Interviewer: This site on a cell division protein from Spirochaetota mixes exposed strand backbone, hydrophobic side chains and charges of both signs. How does a nanobody satisfy them together?

The target is: MNKHAGNRKVRTVFGRETHFTGTLKFKESLQINGRFDGIINSSGFLMVETGAVVNADIKTDTLVVAGTIKGDVYAAERLELLHGGKIIGNIRCLYLIAADSTSIQGRCDMIKDAADIDVFSLPLDQLKKSVNRVD

The starting nanobody is: QVQLVESGGGLVQPGGSLRLSCVASGFTVRDYLMNWFRQAPGKEREFVAGVTAGQGIPYYADSVKGRFTVSRDDAKNTVYLQMNSLKPEDTGVYYCKRDRSSLGGSLWGQGTQVTVSS

Modelled complex:
């Protein structure tokens, strides 16, 4: 869950006992171990650790989820759901990785049309646990 | 064609160390969430540790935090599990797993036995 050594990209960690409310903007990296309510708008990396609860609409490039997110998620590059990760809300991402025992409750759309082609609806209903596959 | 092969298991005394290796063939480990699981006799497989795609952020079960280190060598297409301060409770068959993604399905290795016995 936590990184100790070797990862120089995570610059800020919100501790497990924290509870922040508001709008976060950042360009590099943030790890949330506690609770956050509001809006997250990033062009960087966000990690939501096991036990963390994020009630927020999220825009970021990369998102790694081991805890719980309630809100809509836009991950421009990659969304990774680690063991136990949960998202309640709609998801839009380019590349999705999901471990076993993960949960997505909402619509999941693939990002394909930065300028080109709208991906014609998800092939499967978003009410189930599913990985949106791109061949 | 695609496979995961674990090695490095063995018999070790409590307090000892082992390093497990998981060599991947047919796909690039950097593109996937790679995990270690273990299974003790009569128990279900349980998550031990993993490393995320891309940047390779390690992730651990509470029972092994501070004692185990997972890492990934992209040049060798290999995932490692360094196990220190081993306890009898760590005994089991250790499996490497690739989680499913938009790029491909899940995959399990064959497992390697770790026995911690006084």
């Amino acid at each position: 869950m936590n990184k100790h050594a070797g990862n120089r990209k995570v610059r800020t960690v919100f501790g497990r006992e924290t509870h922040f409310t508001g709008t976060l903007k950042f360009k590099e990296s943030l790890q949330i171990n506690g609770r956050f309510d509001g809006i997250i708008n990033s062009s960087g990396f966000l990690m939501v650790e096991t036990g963390a609860v994020v009630n927020a609409d999220i825009k970021t490039d990369t998102l790694v989820v081991a805890g719980t997110i309630k809100g809509d998620v836009y991950a421009a590059e990659r969304l990774e759901l680690l063991h136990g990760g949960k998202i309640i809300g709609n998801i839009r991402c380019l590349y999705l990785i999901a471990a076993d025992s993960t949960s997505i409750q909402g619509r999941c759309d693939m990002i394909k049309d930065a300028a080109d082609i709208d991906v014609f609806s998800l092939p499967l209903d978003q009410l189930k646990k599913s990985v949106n596959r791109v061949d | 064609q695609v496979q995961l092969v674990e090695s490095g298991g063995g018999l070790v005394q409590p307090g000892g160390s082992l390093r497990l290796s998981c060599v991947a063939s047919g796909f690039t480990v950097r593109d996937y969430l790679m995990n270690w699981f273990r299974q003790a006799p009569g128990k279900e497989r349980e998550f031990v540790a993993g490393v995320t795609a891309g940047q390779g952020i390690p992730y651990y079960a509470d029972s092994v935090k501070g004692r185990f280190t997972v890492s990934r060598d992209d040049a060798k297409n290999t995932v490692y599990l360094q196990m220190n301060s081993l306890k009898p409770e760590d005994t089991g068959v250790y499996y490497c797993k690739r989680d499913r993604s938009s790029l491909g399905g899940s995959l399990w290795g064959q497992g390697t036995q770790v026995t911690v016995s006084s």

Designer: By fitting both shape and charge. All structures and outcomes here come from computation, not experiment. Numbering is sequential along each chain, not by an antibody scheme.

Interviewer: The starting design is the current lead. In its CDR3, S101 rests against the target's Y95 and I97. Is S101D predicted to outperform it?

Designer: No, it underperforms, with no reliable pose. Those largely nonpolar neighbours probably offer a carboxylate little in exchange for lost water.

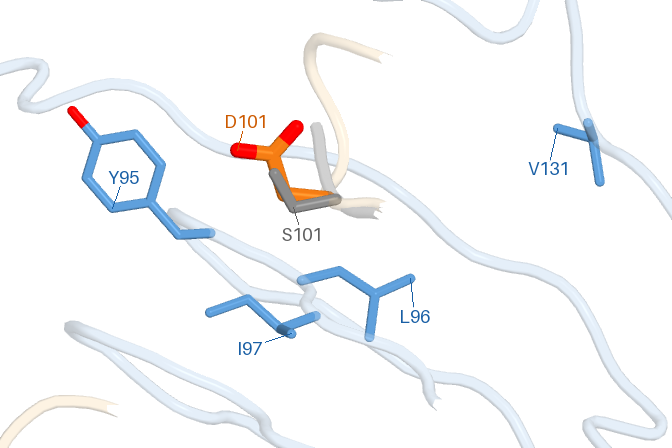
S101D near the target's Y95, L96 and I97, with the old side chain gray, the new orange and target residues blue. Only one of the repeated predictions is pictured each time, with dashes for its possible hydrogen bonds; the text goes by what most predictions agree on, which may be fewer bonds.

Interviewer: The binder's S102 hydrogen-bonds to the backbone of target L96. Does S102Y weaken the predicted interaction?

Designer: Yes, and the placement becomes uncertain. Serine's small hydroxyl can reach nearby backbone, an arrangement tyrosine probably cannot copy.

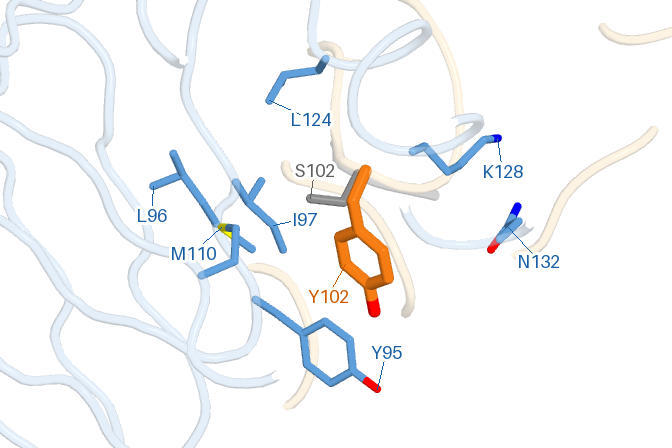
S102Y near the target's Y95, L96, I97 and M110.

Interviewer: In CDR2, A53 lies against target R78, and its backbone hydrogen-bonds to R78 and E80. Should A53E be avoided?

Designer: Yes, predicted binding drops, and no dependable pose emerges. Glutamate could pair with R78, but may be too large here and repelled by E80.

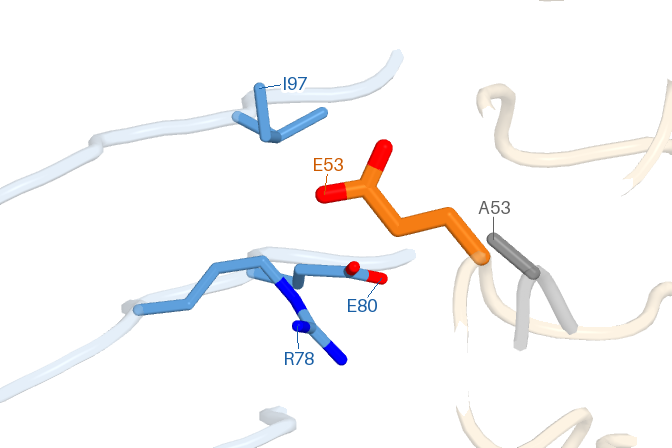
A53E near the target's R78, E80 and I97.

Interviewer: One candidate combines Y59W and S101T. CDR2's Y59 touches target L82, while S101 meets Y95 and I97. Is the pair neutral?

Designer: No, it is predicted to be detrimental, leaving the pose unresolved. Both edits add bulk, but neither can be blamed individually.

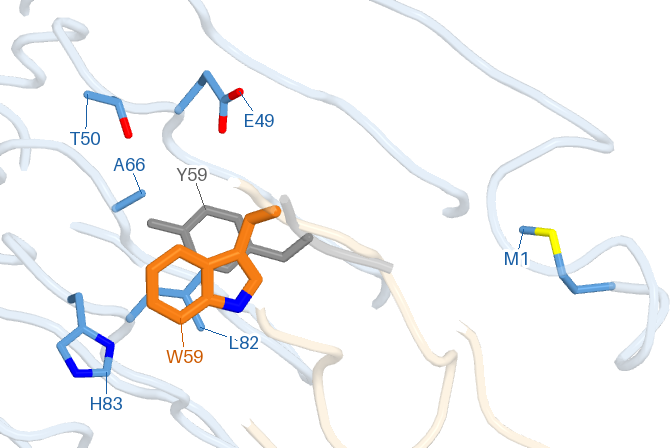
Y59W near the target's A66, L82 and H83.

Interviewer: Neither P58 in CDR2 nor G104 in CDR3 touches the target consistently. Is P58V with G104L bad news?

Designer: Yes, in the prediction, which finds no trustworthy pose. Contacts don't explain it, though replacing proline or glycine can change a loop's shape.

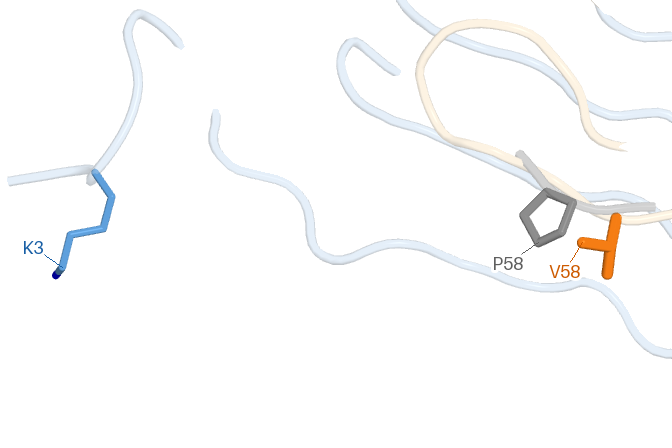
P58V near the target's K3.

Interviewer: CDR3's D99 touches target A99 and sits near the like charge of target D100. What would you anticipate from D99K?

Designer: A predicted decline, without a convincing pose. Reversing the charge looks attractive, but the binder already has K97 and R100 nearby, and another cation may unsettle the loop.

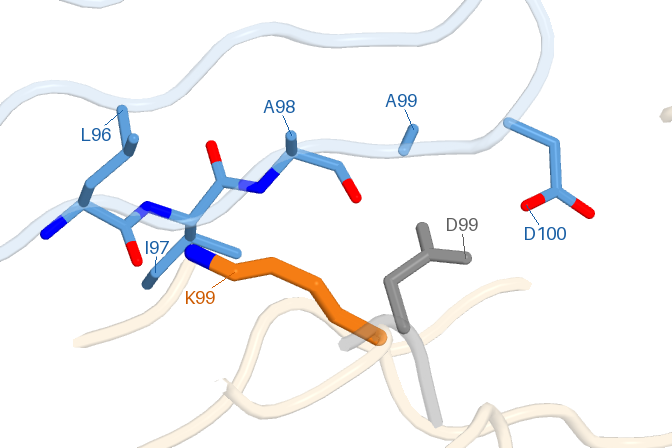
D99K, overlaid on the current lead's pose, near the target's A98, A99 and D100.

Interviewer: Back to the binder's A53, against target R78 and E80. Does A53Y beat the current lead?

Designer: No, it is predicted to underperform and has no clear placement. A ring may crowd the close approach those backbone hydrogen bonds need.

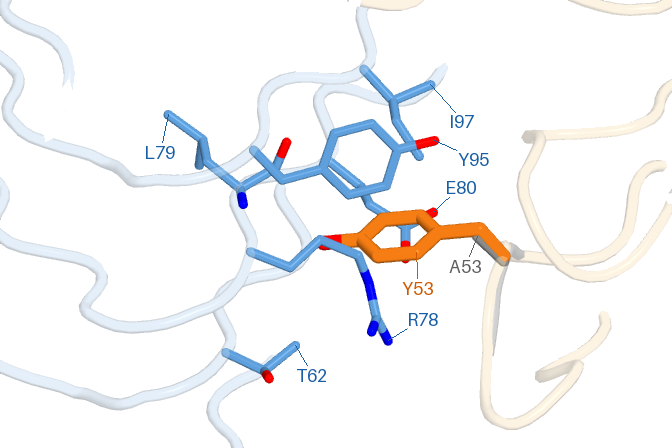
A53Y, overlaid on the current lead's pose, near the target's R78, E80, Y95 and I97.

Interviewer: In CDR2, I57 contacts target F45 and Y59 contacts L82. Does I57L with Y59W weaken the interaction?

Designer: Yes, as modelled, and the pose is unreliable. Both remain hydrophobic, so shape may matter. Y59W appears in two unfavourable pairs, but never alone.

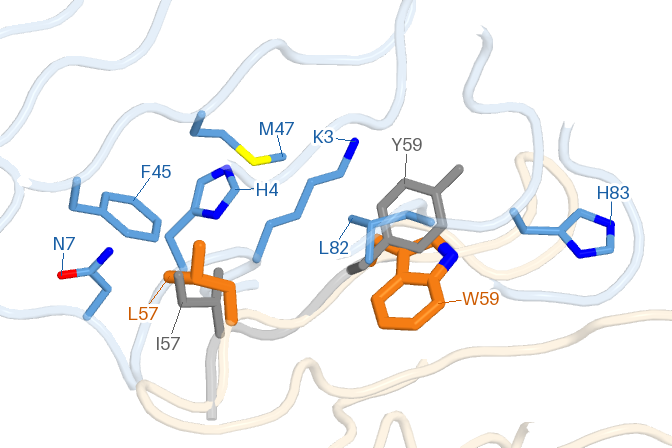
I57L and Y59W near the target's F45, M47, L82 and H83.

Interviewer: Should A53L be avoided, at that same contact with target R78 and E80?

Designer: Yes, computed binding falls, with no settled pose. Leucine is uncharged and nonaromatic, which points toward size as the problem.

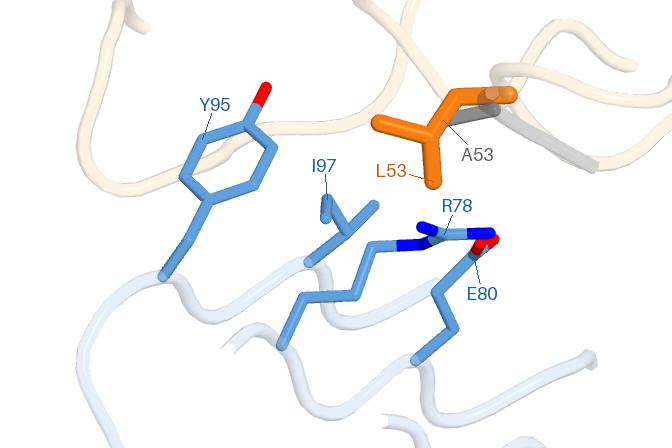
A53L near the target's R78, E80, Y95 and I97.

Interviewer: And A53R, swapping that alanine beside target R78 and E80 for a cation: is it neutral?

Designer: No, it is modelled as detrimental, again without a credible pose. Acidic, aromatic, aliphatic and basic replacements all lose, suggesting there is room only for something small.

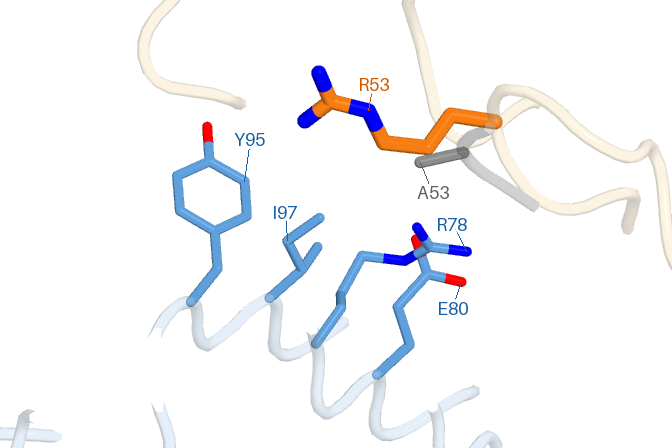
A53R near the target's R78, E80, Y95 and I97.

Interviewer: CDR2's Q55 only grazes target R78. Is Q55E bad news?

Designer: No, it's very good news: predicted binding improves greatly, and this becomes the current lead. E55 forms a salt bridge with R78 and rests against target F45. Glutamate keeps glutamine's reach while adding a complementary charge, which likely explains the gain.

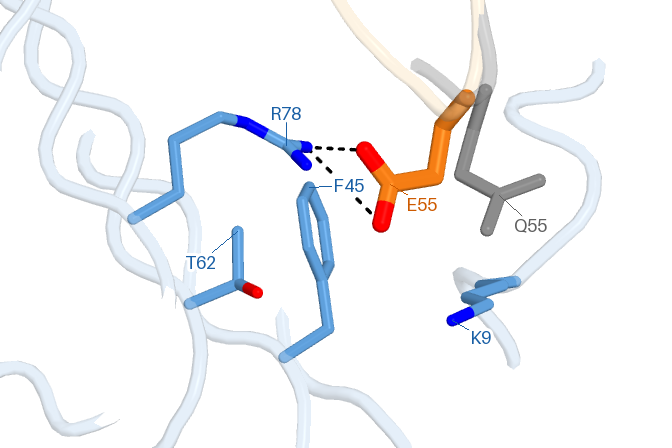
Q55E near the target's K9, F45, T62 and R78.

Interviewer: CDR3's R100 makes a backbone-to-backbone hydrogen bond with target A98. What do you expect from R100K?

Designer: Essentially no predicted change, so it isn't kept. Lysine retains that bond and adds a salt bridge to target D100, but an exposed ion pair may be worth little in water.

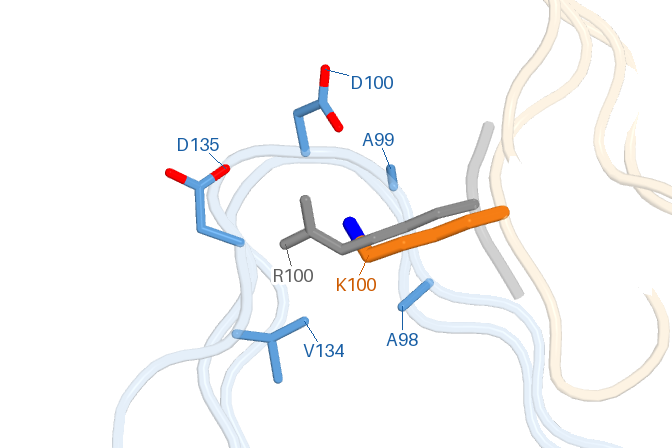
R100K near the target's A98, A99 and D100.

Interviewer: CDR3's L103 leans on target Y95. Does L103R outperform the current lead?

Designer: Yes, by a large predicted margin, and it joins Q55E in the current lead. R103 still lies against Y95, and the binder's S101 gains a hydrogen bond to that tyrosine. Arginine suits aromatic rings and tolerates solvent, so it may seat the loop better.

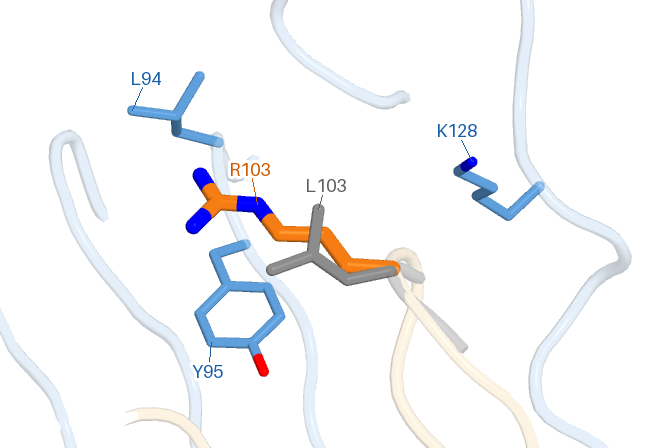
L103R near the target's L94, Y95 and K128.

Interviewer: Now A53R with E55D. The binder's A53 bonds to target R78 and E80, while E55 pairs with R78 and touches F45. Does this weaken the interaction?

Designer: Yes, severely in the prediction, with no reliable pose. Aspartate has less reach, but A53R is already unfavourable alone, so the cost of E55D is unknown.

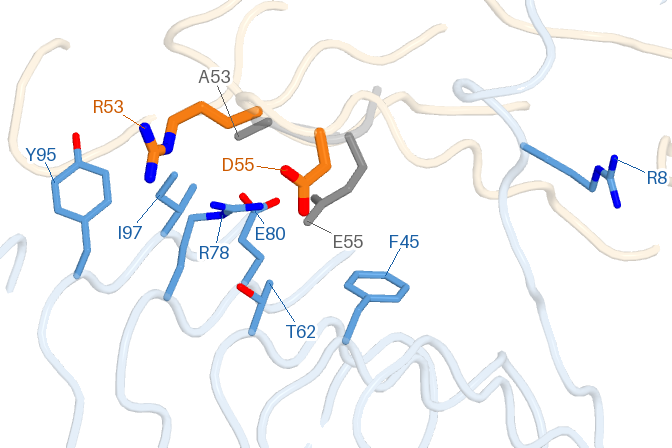
A53R and E55D near the target's R8, F45, R78 and E80.

Interviewer: Should D99E with R100K be avoided? The binder's D99 touches target A99 near D100, and its R100 now both bonds to A98 and pairs with D100.

Designer: No, the pair boosts predicted binding, and both enter the current lead. E99 keeps the same neighbours, like charge included. K100 keeps arginine's contacts and adds a hydrogen bond to the A98 backbone. Together they may fit this loop better, though this candidate alone cannot divide the credit.

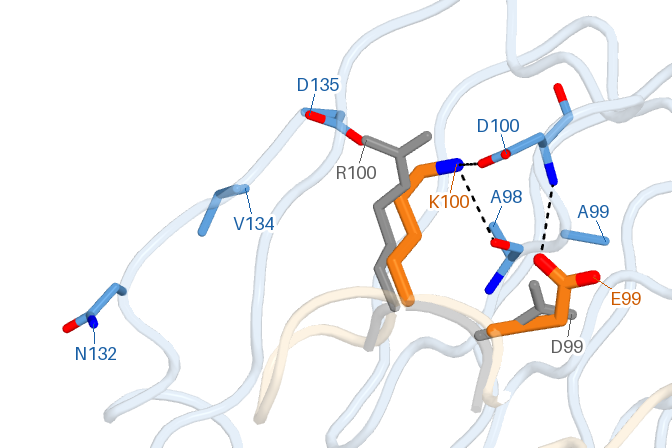
D99E and R100K near the target's A98, A99 and D100.

Interviewer: CDR1's R30 just brushes target N7, and CDR2's T52 sits against E80 and L82. Is R30D with T52K neutral?

Designer: No, it is predicted to be strongly detrimental. D30 has no lasting contact. K52 touches target M47, V64 and L82, while the binder's E55 and I57 both lose F45. Lysine in that hydrophobic patch may displace CDR2, but R30D could also contribute.

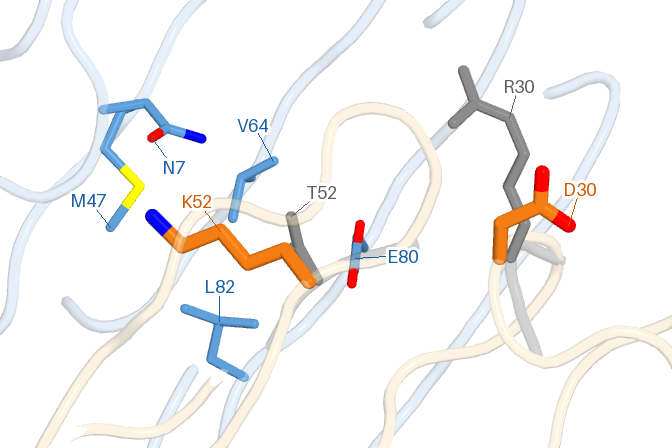
R30D and T52K near the target's N7, M47, V64, E80 and L82.

Interviewer: CDR1's D31 hydrogen-bonds through its backbone to target Y95. Is D31H bad news?

Designer: Neither good nor bad, as computed, so D31 stays. Histidine keeps the bond, which plausibly depends little on the side chain.

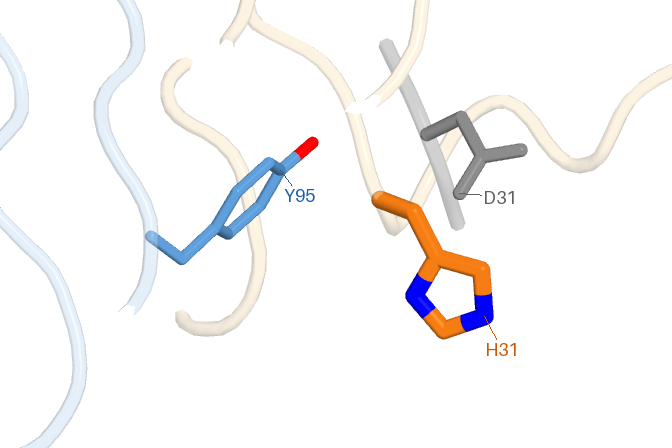
D31H near the target's Y95.

Interviewer: The binder's K100 bonds to the target's A98 backbone and pairs with D100. What would you anticipate from K100R?

Designer: Essentially no predicted change, and lysine stays. Arginine makes the same contacts, while approaching the like charge of target K128. The two look interchangeable, which suggests D99E supplies the earlier pair's gain.

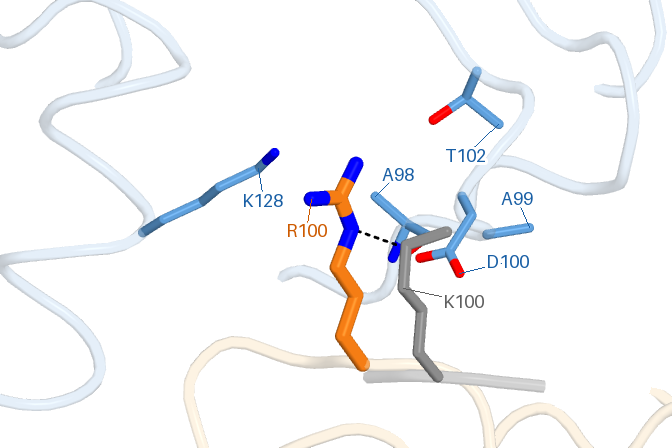
K100R near the target's A98, A99, D100 and K128.

Interviewer: Which design comes out best overall?

Designer: The one carrying Q55E, D99E, R100K and L103R. It is predicted to bind far better than the start, with a confidently modelled interface.

Its sequence is: QVQLVESGGGLVQPGGSLRLSCVASGFTVRDYLMNWFRQAPGKEREFVAGVTAGEGIPYYADSVKGRFTVSRDDAKNTVYLQMNSLKPEDTGVYYCKREKSSRGGSLWGQGTQVTVSS

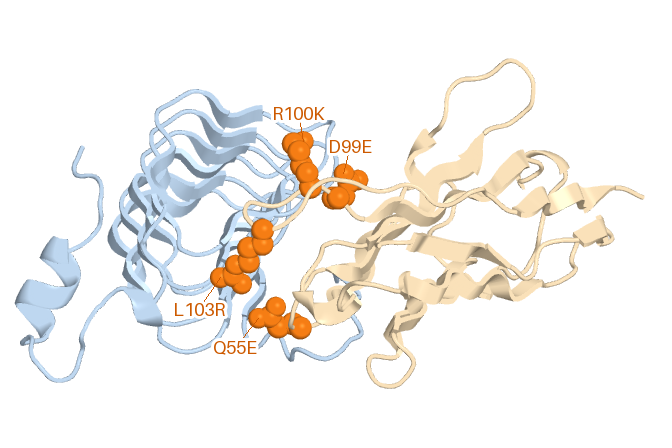
The whole final complex, with the target pale blue, the binder pale orange and side chains that differ from the start as orange spheres.

Interviewer: So what does this target want from a binder?

Designer: The predictions favor a CDR3 that hydrogen-bonds to the target's backbone at L96 and A98. On the binder, that goes with serines at 101 and 102, glutamate at 99, either lysine or arginine at 100, and arginine at 103 against target Y95. The binder's K97 also pairs with target D100.

In CDR2, they favor a small alanine at 53 and a glutamate at 55, which in the final model bridges to target R8 and R78. The binder's L33, T52, I57 and Y59 cover the hydrophobic surface of target F45, L82 and I97.

They disfavor bulk at binder positions 53 and 102, aspartate at 101 and lysine at 99. Lysine at 52 and tryptophan at 59 are suspect, though seen only in pairs. Above all, they favor keeping the close backbone contacts and placing charge where a side chain can reach a partner without crowding them.